Mutations in a nanobody directed at a four-helix bundle protein

The target is a four-helix bundle protein from Pseudomonadota.

Target sequence: MALHTQLPIYRAAEDLLDVVTDVVTNMQRNFKRSIGEKINLECIEIIVLVYRANVAADKSPHLTELVERLQVINLLLRLGFNKRKVHGNSYARD

Starting nanobody (numbered sequentially along the chain): QVQLVESGGGVVQPGRSLRLSCAASGSISKFGYLGWYRQAPGKQRELVASIDSRDGSTNYADSVKGRFTISRDNSKNTMYLQMNSLKPEDTAVYYCYAAYRILGFSSDPGELAYWGQGTQVTVSS

In silico complex, binder last:
């Protein structure tokens, strides 16, 4: 039987984790505790929903909530990316 | 933090070739999409070519298919655009980009992407 890590759903969760990690790591320190923390919490919720949708007989409620959460995390990721450090200079932006 | 620097632009006659390079200050292997946009004077920035880092699939604007080839070298953190059979319509500033893979949304690299500063390509007789 194939392991969970071989399913497209788990590949998508790994992609999300990679993006979240990089965006939060590169964020200005004062925004990590606000925007970054919210991103991390949303990421955990999304991963749980992906797992629940994968194993559930009735996937519909989990997929519906997942769509809403994806919209939220994509917004937060854009906000967090816009608050990234640039060249180690806390005042500079590209 | 990644900076992208384009090079290889210039002035050439129609029918000639140029190879653009885009050097990154850090790893490009972590990005989901790599590619090139261009902007002619008074026009909107348009996609020229992109490559999906996961499976290597490429996408080209119809106006450049068969003439341009995108490629990359992850060991050098560099991507390339080979531009053959250049036409006056190809005159533009060319920008490279490296974008994160966005889950669940249409691909719009402008928000979560690093961009170069651009290199001018001018095709004229």
């Amino acid at each position: 039987m194939a392991l969970h890590t071989q399913l497209p759903i788990y590949r998508a969760a790994e992609d999300l984790l990679d993006v979240v990690t990089d965006v939060v790591t590169n964020m200005q320190r004062n925004f990590k505790r606000s925007i970054g923390e919210k991103i991390n919490l949303e990421c955990i919720e999304i991963i749980v929903l992906v797992y629940r949708a994968n194993v559930a007989a009735d996937k519909s409620p989990h997929l519906t909530e997942l769509v809403e959460r994806l919209q939220v995390i994509n917004l937060l990721l854009r906000l967090g990316f816009n608050k990234r450090k640039v060249h180690g200079n806390s005042y500079a932006r590209d | 933090q990644v900076q992208l620097v384009e090079s290889g632009g210039g002035v050439v006659q129609p029918g000639r070739s140029l190879r653009l390079s885009c050097a990154a200050s850090g790893s490009i292997s972590k990005f989901g999409y790599l590619g090139w946009y261009r902007q002619a004077p008074g026009k909107q920035r348009e996609l020229v070519a992109s490559i999906d880092s996961r499976d290597g699939s490429t996408n080209y604007a119809d106006s450049v298919k068969g003439r341009f080839t995108i490629s990359r070298d992850n060991s050098k953190n560099t991507m390339y655009l080979q531009m053959n059979s250049l036409k006056p319509e190809d005159t533009a500033v060319y920008y490279c980009y490296a974008a994160y893979r966005i889950l669940g949304f249409s691909s719009d690299p402008g928000e979560l992407a690093y961009w170069g500063q651009g290199t001018q390509v001018t095709v004229s007789s």

All structures and changes in binding described here are computational predictions, not measurements.

Step 1 makes the mutation R101N in the nanobody's CDR3, where the arginine only grazes target D15 and V19. The variant ranks lower, and the starting sequence remains the working design. No reliable binding pose emerges. Removing a positive charge near the acidic D15 may matter more than such faint contact would suggest.

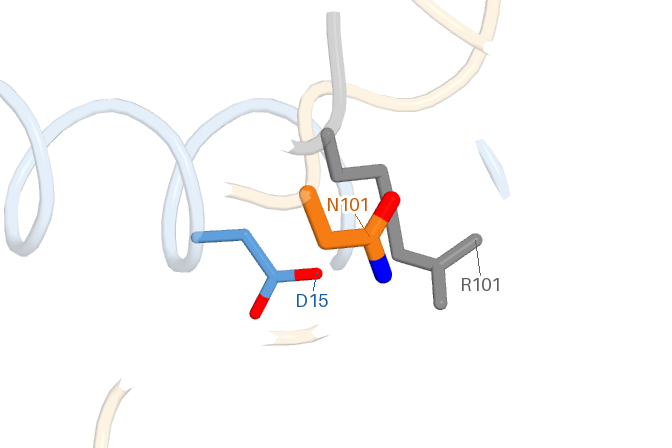
R101N beside target D15, with the old side chain in gray, the new one in orange and the target in blue. In every panel, a dashed line is a polar contact in that particular model; the text follows the consensus of the predictions, so the two can differ.

Step 2 tests R54K+I102D+L103Y. In CDR2, R54 forms a salt bridge with target D15 while lying against the like-charged R11. In CDR3, I102 brushes target N74, and L103 contacts target A12, L16 and L70 and makes a backbone hydrogen bond to N74. The modelled interface deteriorates, so the set is dropped. K54 keeps the salt bridge and D102 hydrogen-bonds to N74, but Y103 retains only A12 and L16, and nanobody F105 loses N74. The lost contacts may outweigh the new bond, although no single mutation can be blamed.

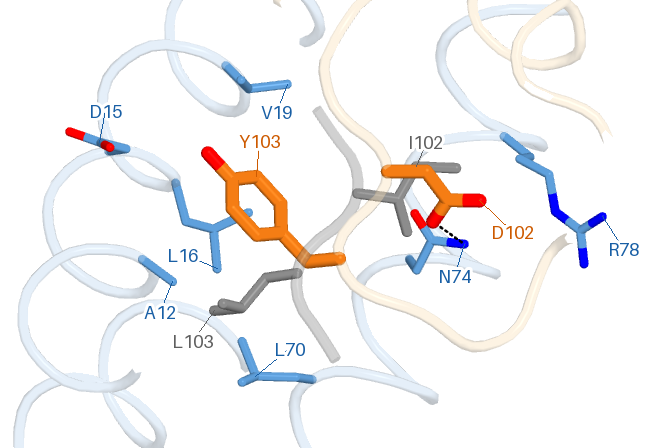
L103Y and I102D among target A12, L16, L70 and N74.

In step 3, R101N+I102L replaces two residues in marginal contact, the first with target D15 and V19 and the second with target N74. The predicted effect is negative, and neither is kept. L102 settles against target V19, nanobody F105 reaches target L70, and nanobody E111 gains a salt bridge to target R78, while R54 leaves target R11. These changes, mostly gains, do not explain the result. The charge lost at position 101, as in step 1, is a possible cause.

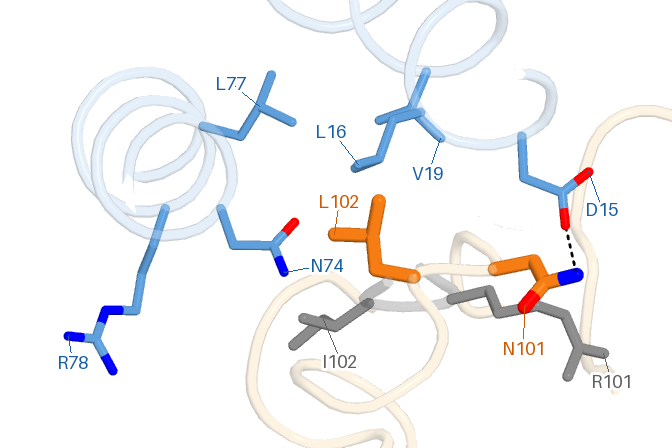
R101N+I102L with target D15, V19 and N74.

Step 4 introduces Y100K+E111D in CDR3. Y100 lies against target V19, D22 and F81 and hydrogen-bonds to D22, while E111 rests on target R78. This variant ranks far lower and is discarded. It cannot be placed on the target with confidence. Lysine could in principle pair with D22, but probably cannot replace the broad surface that a ring offers V19.

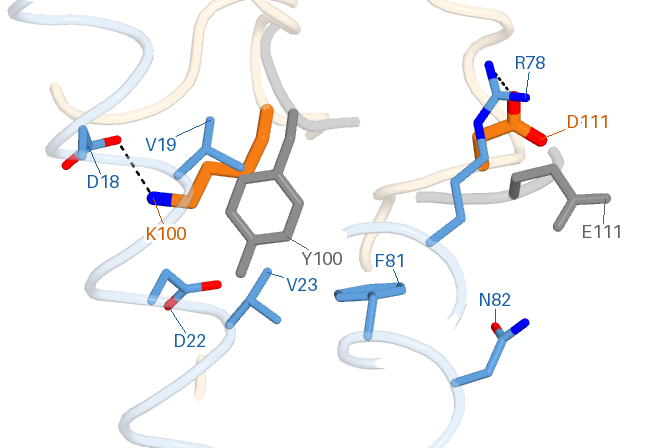
Y100K+E111D near target V19, D22, R78 and F81.

Step 5 combines Y100I+L103Y+A113I. It changes the tyrosine over target V19, D22 and F81, the leucine at target A12, L16 and L70, and a CDR3 alanine that just reaches F81. The modelled interface deteriorates sharply, leaving the working design unchanged. There is no dependable pose to inspect, but the loss of the ring at position 100 is again a plausible contributor.

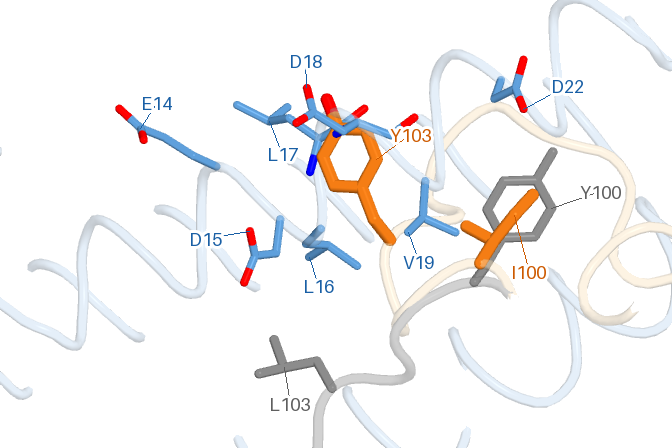
L103Y and Y100I superimposed on the earlier pose, with target D15, L16, V19 and D22.

Step 6 applies R54E+Y100H+Y114I. R54 pairs with target D15, Y100 bonds to target D22, and Y114, at the end of CDR3, leans on target F81. The predicted effect is strongly negative, and the mutations are set aside. The complex has no well-defined arrangement. Placing an acid near D15 and replacing either tyrosine could each be costly, and their effects cannot be separated here.

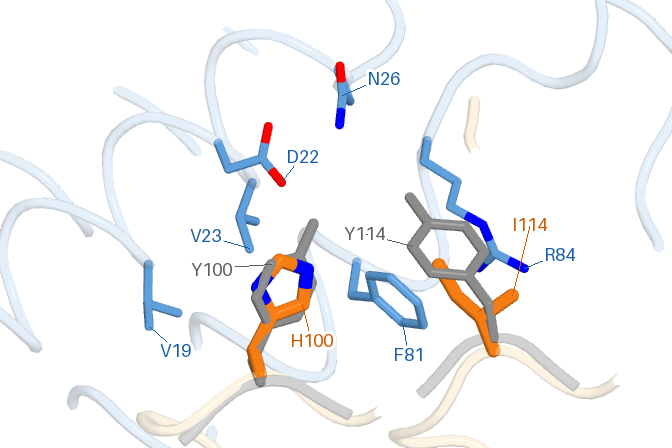
Y100H and Y114I overlaid on the earlier pose, with target V19, D22 and F81.

Step 7 makes Y100A alone, reducing the side chain that covers target V19, D22 and F81 to a methyl group. The design ranks far lower and is not retained. It too lacks a credible pose. This isolates the importance of the side chain at position 100, though it does not distinguish the ring from its hydroxyl.

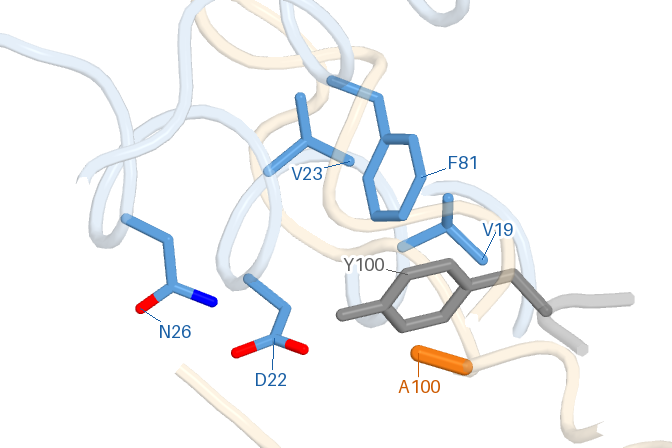
Y100A placed on the earlier pose, facing target V19, D22 and F81.

Step 8 tests R54M+F105H+A113V. R54 sits by target R11 and D15, F105 in CDR3 contacts target Q71 and N74, and A113 skims target F81. The ranking is essentially unchanged, and the working design stays as it is. M54 touches R11, H105 has no persistent partner, and V113 remains peripheral. The pose shifts: nanobody Q1 and Y114 gain hydrogen bonds to target D22, and E111 pairs with target R78, while nanobody K30 loses its salt bridge to D22 and Y100 leaves F81. The gains may offset the losses, suggesting that neither R54 nor F105 is indispensable.

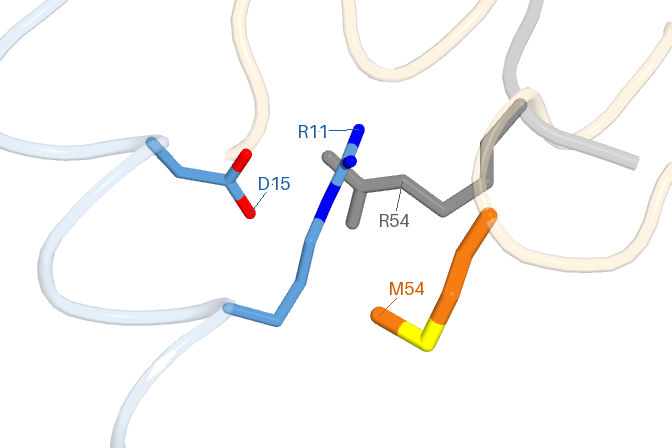
R54M next to target R11 and D15.

In step 9, Y100S+F105N+E111Q puts neutral polar side chains in place of Y100 at target V19, D22 and F81, F105 at target Q71 and N74, and E111 at target R78. The modelled interface deteriorates severely, and the set is rejected. No trustworthy pose is found. Given steps 7 and 8, the small residue at position 100 is the likeliest cause.

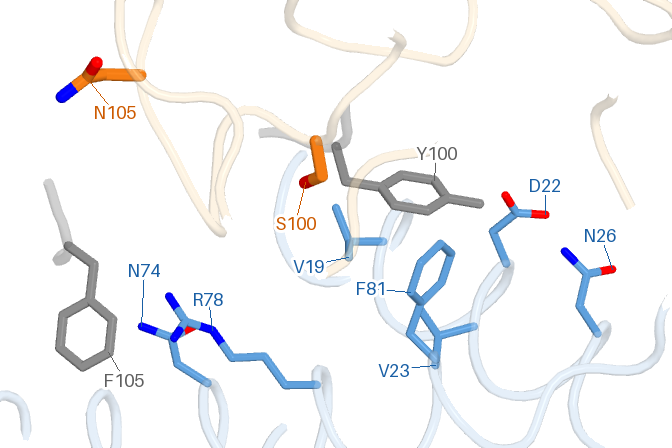
Y100S and F105N mapped onto the earlier pose, with target V19, D22, N74 and F81.

Step 10 makes L112I, at a CDR3 leucine that contacts target L77, R78 and F81. The variant ranks higher and becomes the working design. I112 keeps those partners and adds target V19, so moving the branch closer to the backbone seems to suit this largely hydrophobic patch. Elsewhere, Y100 trades target F81 for D18, E111 forms a salt bridge with R78, and Y114 hydrogen-bonds to target D22. K30 gives up its salt bridge to D22, and F105 its contact with target N74.

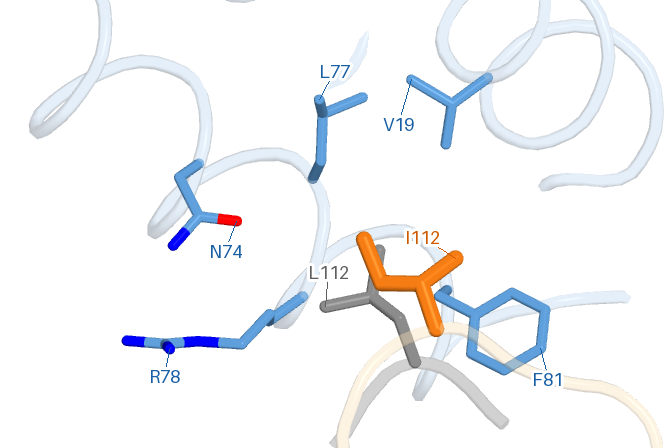
L112I among target V19, L77, R78 and F81.

Step 11 introduces K30R+R54D+E111Q. K30 in CDR1 now only brushes target D18 and D22, whereas R54 and E111 form salt bridges with target D15 and R78, respectively. The predicted effect is negative, so none carries forward. R30 makes only faint contacts, D54 pairs with target R11 instead, Q111 has no lasting contact, and Y100 loses D18. The new ion pair may not compensate for those removed.

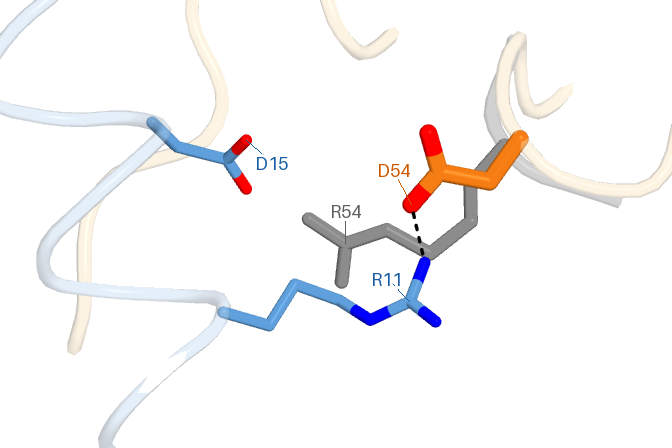
R54D with target R11 and D15.

Step 12, Y100V+Y114F, alters both tyrosines that hydrogen-bond to target D22. Y100 also covers target D18 and V19, and Y114 target F81. The design ranks far lower and is abandoned. Its pose is too uncertain to assign contacts. Neither new side chain can donate a bond to D22, but the missing ring at position 100 might be enough to account for the result.

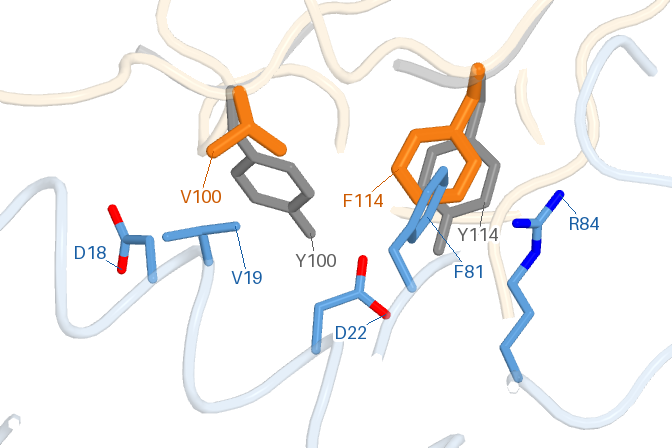
Y100V+Y114F superimposed on the earlier pose, with target D18, V19, D22 and F81.

Step 13 tests L103Y+G110E+E111D, all in CDR3. L103 at this point contacts only target L70, G110 has no stable partner, and E111 pairs with target R78. The modelled interface improves, and all three mutations enter the working design. Y103 lies against target A12, D15 and L70, hydrogen-bonds to D15 and restores the backbone bond to target N74. D111 keeps the salt bridge, and E110 stays unengaged. The contacts point toward Y103, but it is not isolated, and it also appeared in the lower-ranked variants of steps 2 and 5. Any benefit apparently depends on the accompanying residues.

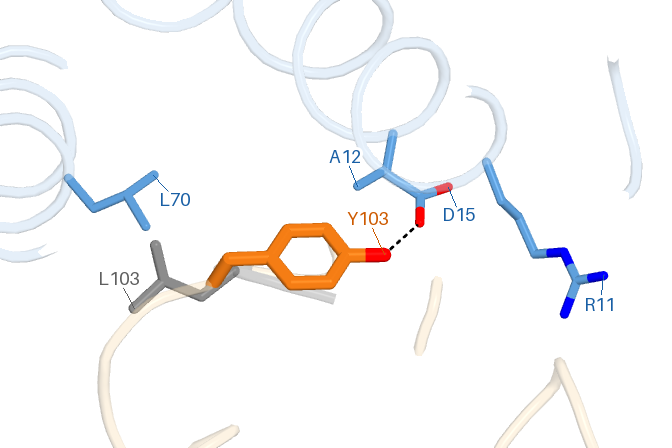
L103Y beside target R11, A12, D15 and L70.

Step 14 applies Y103F+A113Y, removing the hydroxyl from the tyrosine bonded to target D15 and enlarging the alanine at the edge of target F81. The predicted effect is strongly negative, and the pair is dropped. No convincing pose remains. The lost hydrogen bond, crowding at position 113, or both could be responsible.

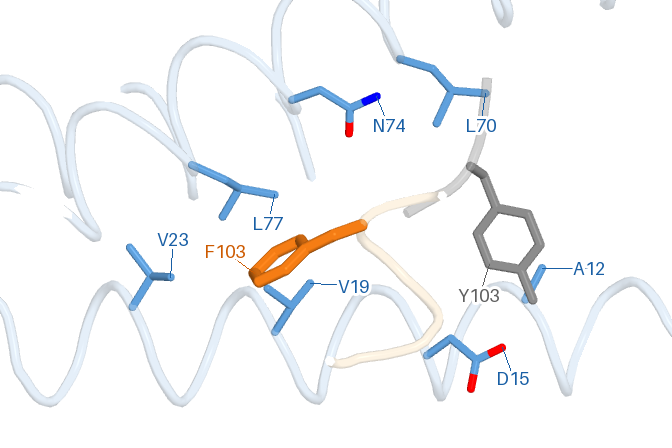
Y103F overlaid on the earlier pose, with target A12, D15, L70 and N74.

Step 15 makes Y114L, replacing a ring that rests on target D22 and F81 and hydrogen-bonds to D22. This single mutation ranks far lower and is not adopted. The nanobody can no longer be positioned reliably. Hydrophobicity alone appears insufficient here, although the contributions of ring and hydroxyl remain unresolved.

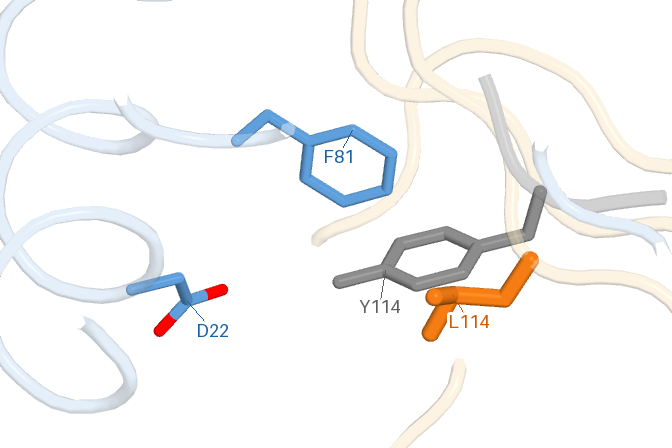
Y114L facing target D22 and F81.

Step 16 combines Y100F+E110T. Y100 contacts target D18, V19 and D22 and hydrogen-bonds to D22, while E110 has no consistent contact. The variant ranks higher, and both mutations are kept. F100 preserves the packing without the hydrogen bond, which suggests that the six-membered ring is what the other replacements, including histidine, lacked. T110 remains unengaged. Nanobody K30 and R101 gain salt bridges to target D22 and D15, respectively, and a like-charge approach between nanobody R45 and target R93 disappears. Better charge matching may explain the gain, but neither mutation can be credited alone.

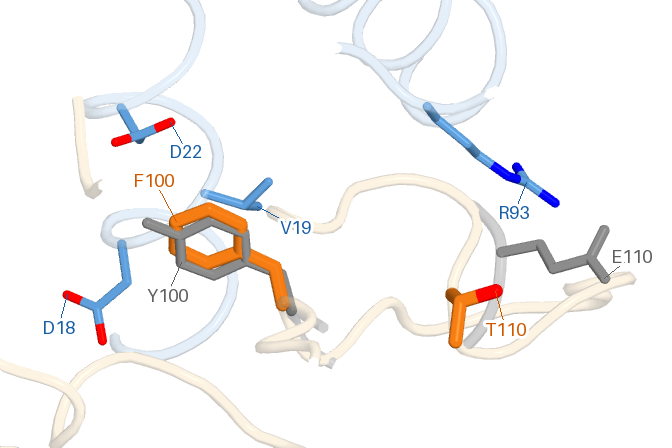
Y100F+E110T with target D18, V19, D22 and R93.

The best design overall carries Y100F+L103Y+G110T+E111D+L112I. It ranks far higher than the starting nanobody, and its interface is predicted with moderate confidence.

Final sequence: QVQLVESGGGVVQPGRSLRLSCAASGSISKFGYLGWYRQAPGKQRELVASIDSRDGSTNYADSVKGRFTISRDNSKNTMYLQMNSLKPEDTAVYYCYAAFRIYGFSSDPTDIAYWGQGTQVTVSS

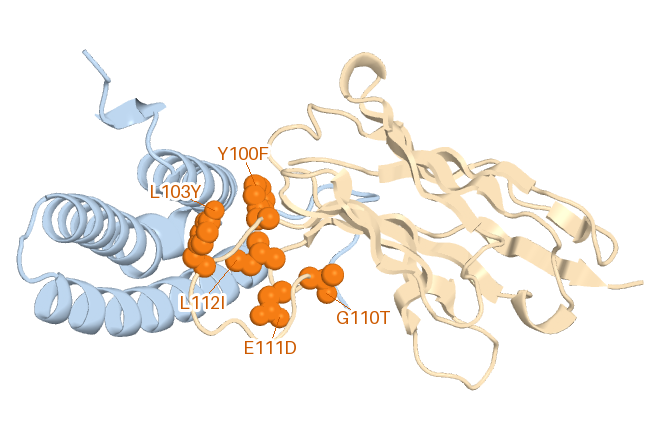
The final complex, with the target in pale blue, the nanobody in pale orange and the side chains that differ from the start as orange spheres.

The predictions favor a binder whose CDR3 carries the interface, covering hydrophobic residues on the target's helices and matching the charges around them. Position 100 calls for phenylalanine or tyrosine over target V19 and D22. Isoleucine is preferred to leucine at 112, against target V19, L77 and F81, and tyrosine at 114 spans target D22 and F81. With less certainty, because they were changed only in combinations, position 103 favors a tyrosine bonded to target D15, and 111 an acid facing target R78. Arginine at 101, near D15, is worth preserving, while positions 54, 105 and 110 appear more tolerant. The predictions argue against small, aliphatic or basic residues at 100, asparagine at 101 and leucine at 114, and against pairing phenylalanine at 103 with tyrosine at 113.